The target is an AsnC family transcriptional regulator from Candidatus Woesearchaeota, or possibly one domain of it. Its binding site consists mostly of beta strands and neighbouring loops.

Target sequence: MTAAMHWGDPLISAFVLIAVRAGREKKVLNEIQGVKGIEFVNELYGEWDLIAKLEGEQLEAIDHIISDDIRTNPDVKLTSTMIVAR

The starting design is a 92-residue minibinder: SSEETLEEIAEALKNKDFAALADIPAMKVLDSAPPEVKKEILEKFKEAVEEADEEALEELEATDDDGNEMSPKDFLFSIYDSIKAELEKEQQ

Predicted starting complex, target first:
């Protein structure tokens, strides 16, 4: 849409599915939900324990959050990321 | 409002517009919605993912921990499965 393309703040969105060590779901959620660039974190049930929505002006900002603020957490076992390329 | 957000979710799912869906605060609204509404939206989400073709998914790029490309469809089904499991737990 022409108006949407013109509004000049092209944020990149990403969703990250996060598997954590058993019993650490709430702890990890609390540790990462305040990170700049993470819009929200919610608990899930099943194979994945948390889902986070990230926003950044560049793909590198998204990658930085994942590597430095999520995957460095010792209770995070696995992540999977989906980037929305708009 | 929550009602306007639910309408936006339904429209995005009808159009299989997953990029538009990502711009909606869907998780927040669904988290507070009645179980019947969650179930309806979840079924529409599943149908949209099942029916999605390459054009519908072209704005999505998914990767695993190794940085390999993975199917955006598989990513979306993982979200569906997790929300479905949570809904079933709430209804017990």
């Amino acid at each position: 849409m022409t108006a949407a393309m013109h509004w000049g703040d092209p944020l990149i969105s990403a969703f990250v599915l996060i598997a954590v060590r058993a019993g650490r779901e709430k702890k990890v959620l609390n540790e990462i939900q305040g990170v700049k660039g993470i819009e929200f974190v919610n608990e899930l049930y099943g194979e994945w324990d948390l889902i986070a929505k990230l926003e950044g002006e560049q793909l590198e900002a998204i990658d930085h959050i994942i590597s430095d603020d999520i995957r460095t957490n010792p209770d995070v076992k696995l992540t999977s990321t989906m980037i929305v390329a708009r | 409002s929550s009602e306007e957000t639910l309408e936006e979710i339904a429209e995005a799912l009808k159009n299989k517009d997953f990029a538009a869906l990502a711009d909606i605060p869907a998780m927040k609204v669904l988290d507070s919605a009645p179980p019947e509404v969650k179930k309806e939206i979840l079924e529409k989400f599943k149908e949209a993912v099942e029916e999605a073709d390459e054009e519908a998914l072209e704005e999505l790029e998914a990767t695993d921990d190794d940085g390999n490309e993975m199917s955006p469809k598989d990513f979306l089904f993982s979200i569906y499965d997790s929300i479905k499991a949570e809904l079933e737990k709430e209804q017990q």

All structures and outcomes here come from computer prediction, with nothing measured in a lab. Each mutant is made from and compared with the reference, the best design so far. Residues belong to the binder unless marked as the target's.

Q: What does L76A do?

A: It is predicted to bind worse. Leu76, in helix 6, rests against target Met82, and with alanine the model cannot place the binder reliably. A methyl group probably leaves that hydrophobic contact unfilled.

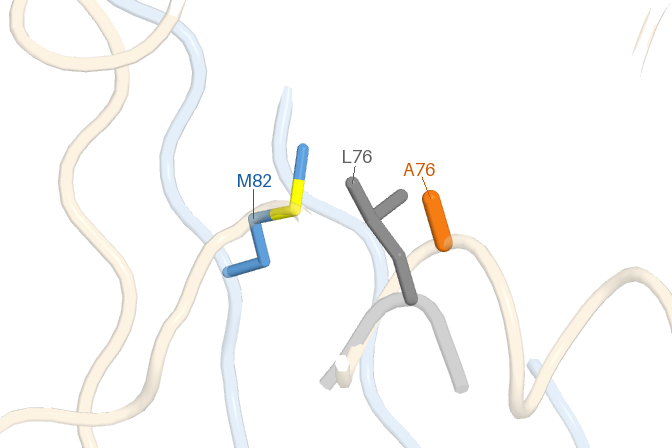
L76A beside target Met82, with the old side chain gray, the new one orange and the target blue. Here and below, any dashes link polar atoms that lie close in one sampled model; only those that persist from model to model count as bonds in the text.

Q: How about A19F+A22P+L76H?

A: This mutant comes out behind in the prediction, with no dependable placement. In helix 2, Ala19 touches target Arg86, while Ala22 meets target Phe15 and makes a backbone hydrogen bond to target Lys53. Proline could distort that helix and histidine may suit target Met82 poorly, but their effects cannot be separated.

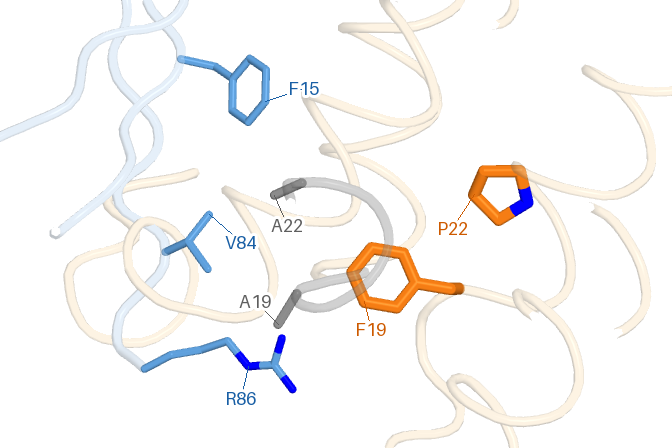
A19F+A22P overlaid on the earlier pose, with target Phe15, Val84 and Arg86.

Q: What happens with L60R+E61S+E86D?

A: Binding is expected to suffer, and the pose becomes uncertain. In the binder's strand, Leu60 covers target Met82 and Val84, and Glu61 pairs its backbone with target Ile83. Glu86 only grazes target Tyr45. Arginine's charge on a hydrophobic patch is one plausible cause.

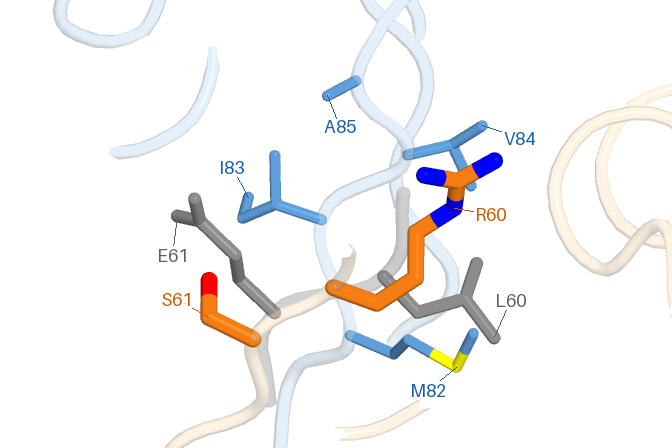
L60R+E61S with target Met82, Ile83, Val84 and Ala85.

Q: And D23E+E59R+P72L?

A: The model finds it less likely to bind and settles on no pose. Loop residue Glu59 has a backbone bond to target Ala85 and a salt bridge to target Arg86, which an arginine could repel. Asp23 and Pro72 hardly reach the target, though replacing them may also matter.

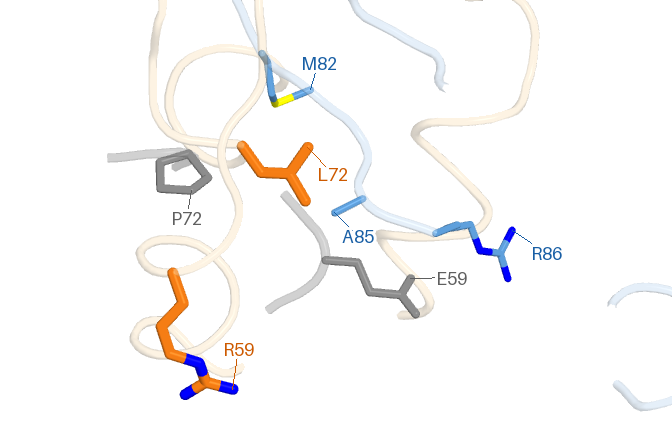
E59R+P72L overlaid on the earlier pose, with target Met82, Ala85 and Arg86.

Q: How does L76V fare?

A: It falls behind in the prediction, again without a reliable pose. Valine is hydrophobic but shorter than leucine, so together with the alanine result this suggests that reaching target Met82 takes length.

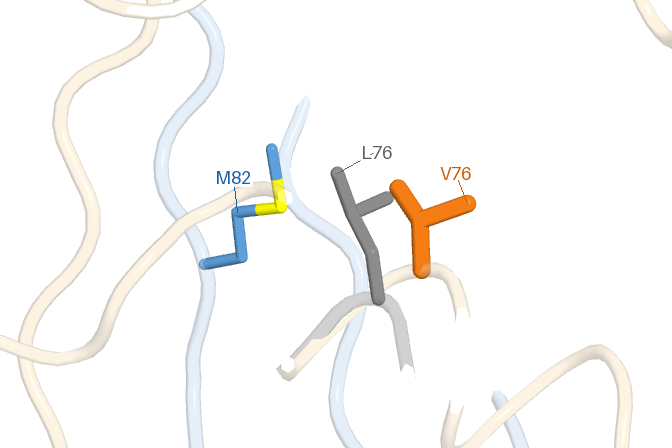
L76V beside target Met82.

Q: What comes of A22K+D23E+F75G?

A: Predicted binding is worse, and no clear complex emerges. Phe75, in helix 6, lies among target Phe15, Leu17, Ser80, Thr81 and Met82. Glycine removes that ring and may loosen the helix, although the helix 2 replacements could share the blame.

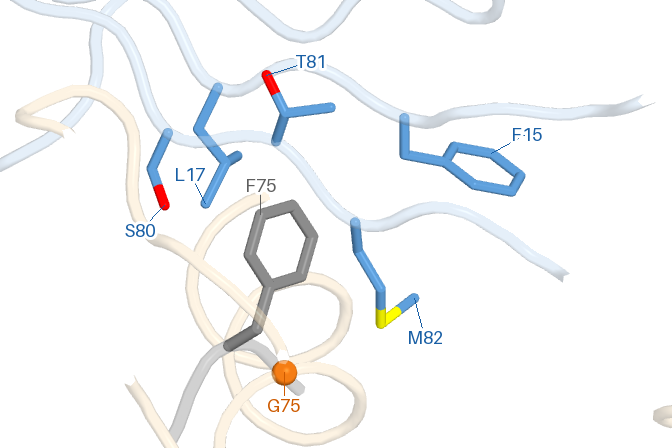
F75G overlaid on the earlier pose, with target Phe15, Leu17, Ser80, Thr81 and Met82.

Q: What about A22K alone?

A: It is expected to hurt, leaving the placement uncertain. Ala22 sits against target Phe15 and beside target Lys53, where a long, positive side chain probably meets crowding and like charge.

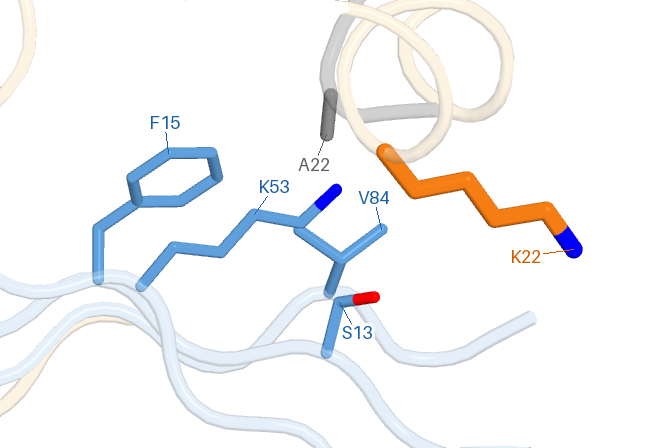
A22K overlaid on the earlier pose, with target Ser13, Phe15, Lys53 and Val84.

Q: What is the effect of D65A+F75I+I79F?

A: The mutant is less likely to bind, by the model, and has no trustworthy pose. Alanine cannot make the side-chain hydrogen bonds from loop residue Asp65 to target Thr79. The other replacements move a ring from position 75 to 79, which faces target Ile51. Any of these could be responsible.

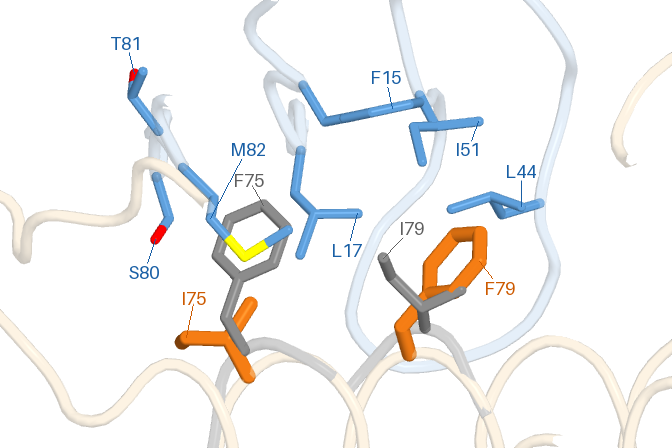
F75I+I79F overlaid on the earlier pose, with target residues including Phe15, Leu17, Ile51 and Met82.

Q: What does E86R do?

A: It is predicted to bind far better and becomes the reference. Where glutamate merely brushed target Tyr45, arginine in helix 6 hydrogen-bonds to the backbone of target Glu43 and lies against target Leu44. Its reach and positive charge plausibly suit this acidic stretch. Elsewhere, Ile79 gains contact with target Leu17, and Asp65 loses its bond to the side chain of target Thr79.

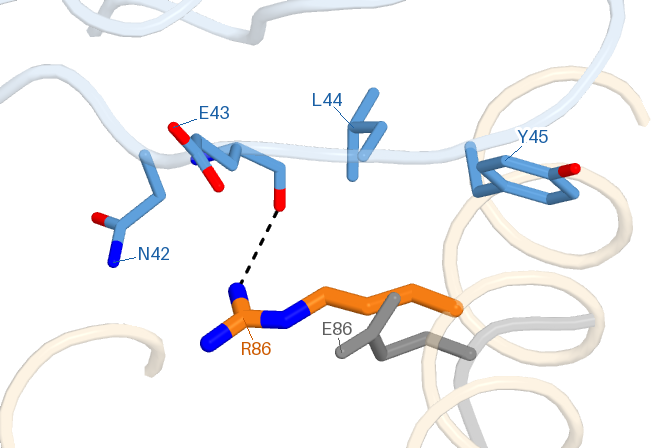
E86R with target Asn42, Glu43, Leu44 and Tyr45.

Q: How about K89I?

A: The prediction is about level, so Lys89 stays. Both side chains lean on target Tyr45 from helix 6, suggesting that the charge is dispensable. Arg86 loses its contact with target Leu44.

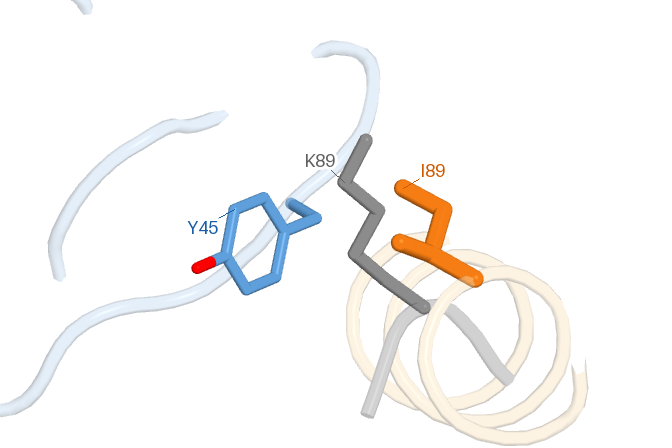
K89I beside target Tyr45.

Q: And A85L?

A: Predicted binding hardly changes, and Ala85 stays. Leucine touches target Tyr45 as alanine does. Ser82 and Arg86 gain contacts with that tyrosine, perhaps offset as Arg86 leaves target Leu44 and Ala19 loses contact with target Arg86.

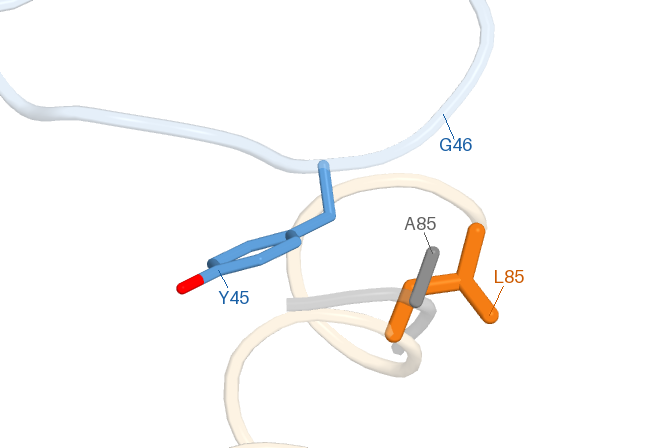
A85L with target Tyr45 and Gly46.

Q: What happens with A62E?

A: It comes out far behind in the prediction, with no credible pose. Ala62 points from the strand toward target Met82, so glutamate likely forces bulk and charge into a snug hydrophobic spot.

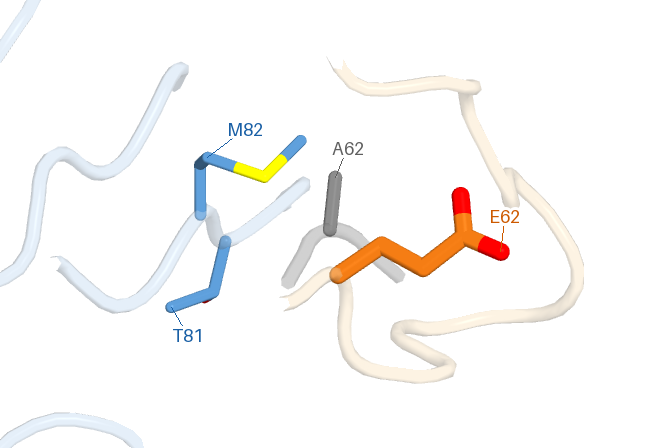
A62E with target Thr81 and Met82.

Q: What comes of A62I+D65S+S82E?

A: The model rates it much less likely to bind and cannot position it. In the reference, Asp65 forms a salt bridge with target Arg71, which serine cannot keep. Isoleucine may also crowd target Met82, and glutamate replaces a small serine against target Leu44. No single cause is isolated.

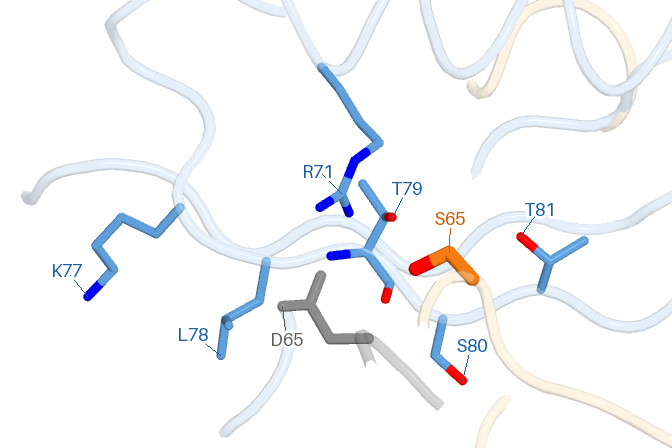
D65S overlaid on the earlier pose, with target Arg71 and Lys77 through Thr81.

Q: How does E61I fare?

A: It comes out far ahead in the prediction and is the new reference. The backbone bond to target Ile83 persists and Ala19 stops packing against target Arg86, so the contacts do not explain the gain. Beta-branched isoleucine may steady the strand.

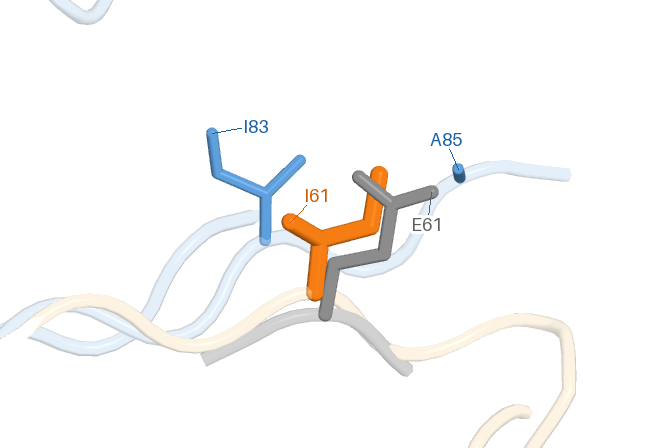
E61I with target Ile83 and Ala85.

Q: What about M27T?

A: It is expected to hurt. Position 27, in helix 3, touches target Phe40 either way, though shorter threonine may cover it less well. Ala22 loses its bond to target Lys53, while Asp23 gains a salt bridge there and Ala19 meets target Val84.

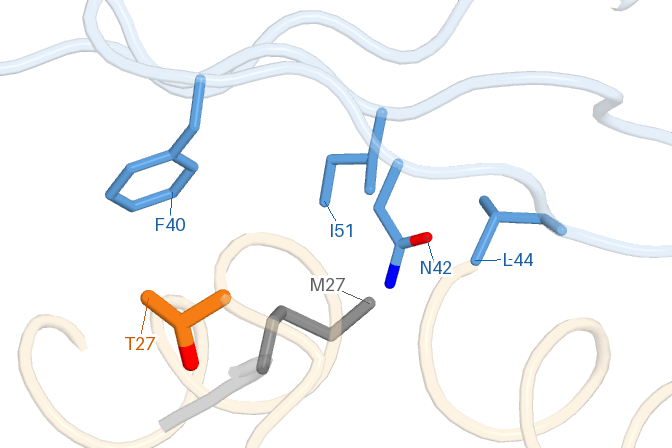
M27T with target Phe40, Asn42, Leu44 and Ile51.

Q: What does A19G do?

A: The mutant is predicted to bind worse. The backbone of Ala19 hydrogen-bonds to target Arg86, whereas glycine keeps no lasting contact, perhaps because it makes helix 2 more flexible.

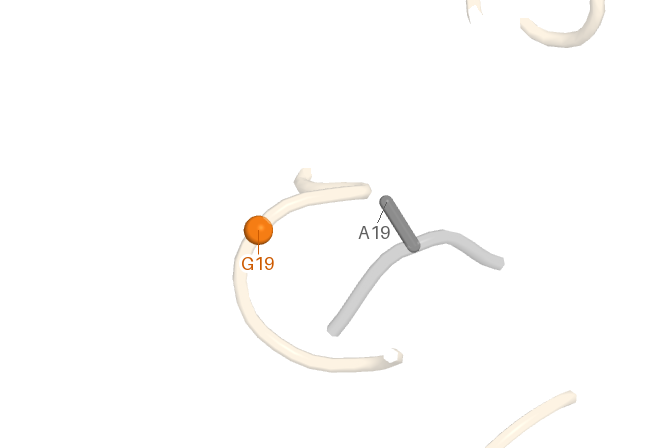
A19G, with the old binder overlaid on the new pose and no target residue close enough to draw.

Q: What is the effect of A19V+F75W+S78R?

A: Predicted binding is far worse, despite added contacts. Val19 trades a backbone bond for packing against target Val84 and Arg86. Trp75 keeps the same neighbours and hydrogen-bonds to target Ser80, and Arg78 presses on target Leu17 and Trp48, which serine only skimmed. Asp65 loses a backbone bond to target Arg71, so the extra bulk may be shifting the binder.

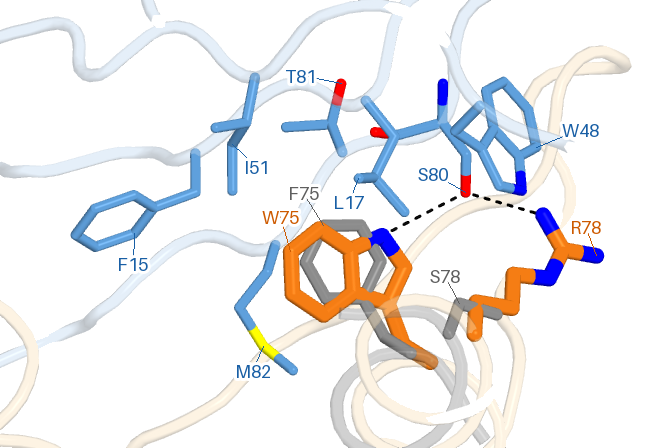
F75W+S78R with target residues including Phe15, Leu17, Trp48 and Ser80.

Q: And A19D+I61Y+K89Y?

A: By the model, it is far less likely to bind. Asp19 loses hold of the target, Tyr61 keeps its strand pairing and adds contact with target Ala85, and Tyr89 still meets target Tyr45. Backbone bonds from Ala22 to target Lys53 and Asp65 to target Arg71 disappear. Which replacement matters most is unclear.

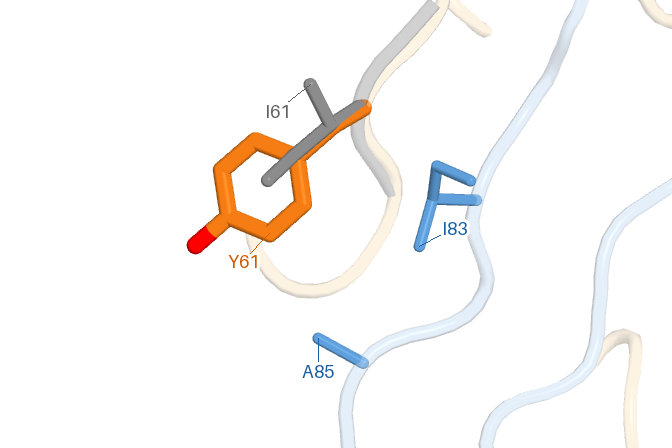
I61Y with target Ile83 and Ala85.

Q: What happens with A26L+E59N+I79L?

A: It is predicted to bind better and becomes the reference. Position 26 still has no stable target contact, Asn59 keeps the backbone bond to target Ala85, and Leu79 still meets target Leu17 and Ile51. Met27 moves from target Phe40 to Leu44, and Ser82 gains hydrogen bonds to the backbone of target Tyr45 and Trp48. This suggests closer seating against that loop, but no single replacement can be credited.

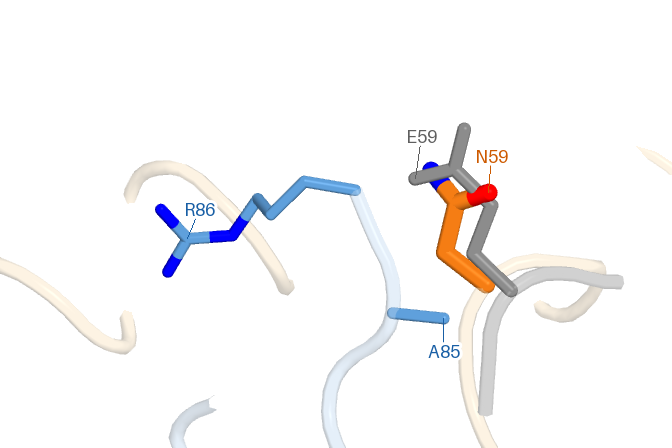
E59N with target Ala85 and Arg86.

That mutant is the best overall, carrying A26L+E59N+E61I+I79L+E86R. It is predicted to bind far better than the start, with a confidently modelled interface.

Final sequence: SSEETLEEIAEALKNKDFAALADIPLMKVLDSAPPEVKKEILEKFKEAVEEADEEALENLIATDDDGNEMSPKDFLFSLYDSIKARLEKEQQ

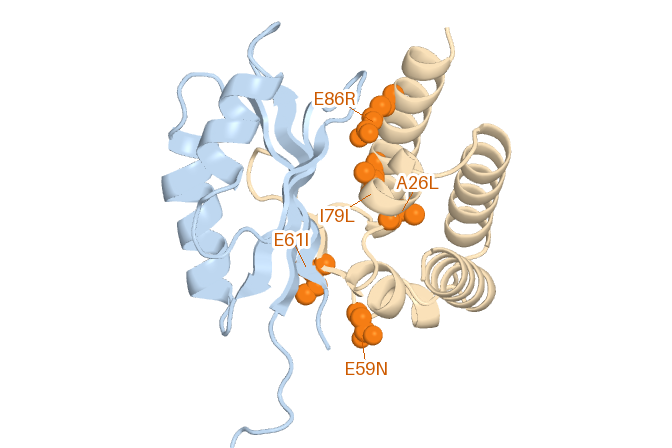
The final complex, with the target pale blue, the binder pale orange and side chains that differ from the start as orange spheres.

For this target, the predictions favor a binder strand paired with target Thr81 through Ala85, with isoleucine at 61. Around target Met82, they favor closely fitted hydrophobic groups: Leu60, a small Ala62, Phe75 and a full-length Leu76. Leu79 extends this surface to target Leu17 and Ile51.

At the edges, they favor aspartate at 65 for target Arg71 and Thr79, and arginine at 86 and a small, polar Ser82 for the backbone around target Glu43 through Trp48. Alanine is preferred at 19 and 22, and methionine at 27, while 85 and 89 tolerate hydrophobic swaps beside target Tyr45.

The predictions argue against shortening Leu76 or putting large, charged residues at 22 or 62. Changing the size of Phe75 also looks risky, though it is tested only alongside other replacements.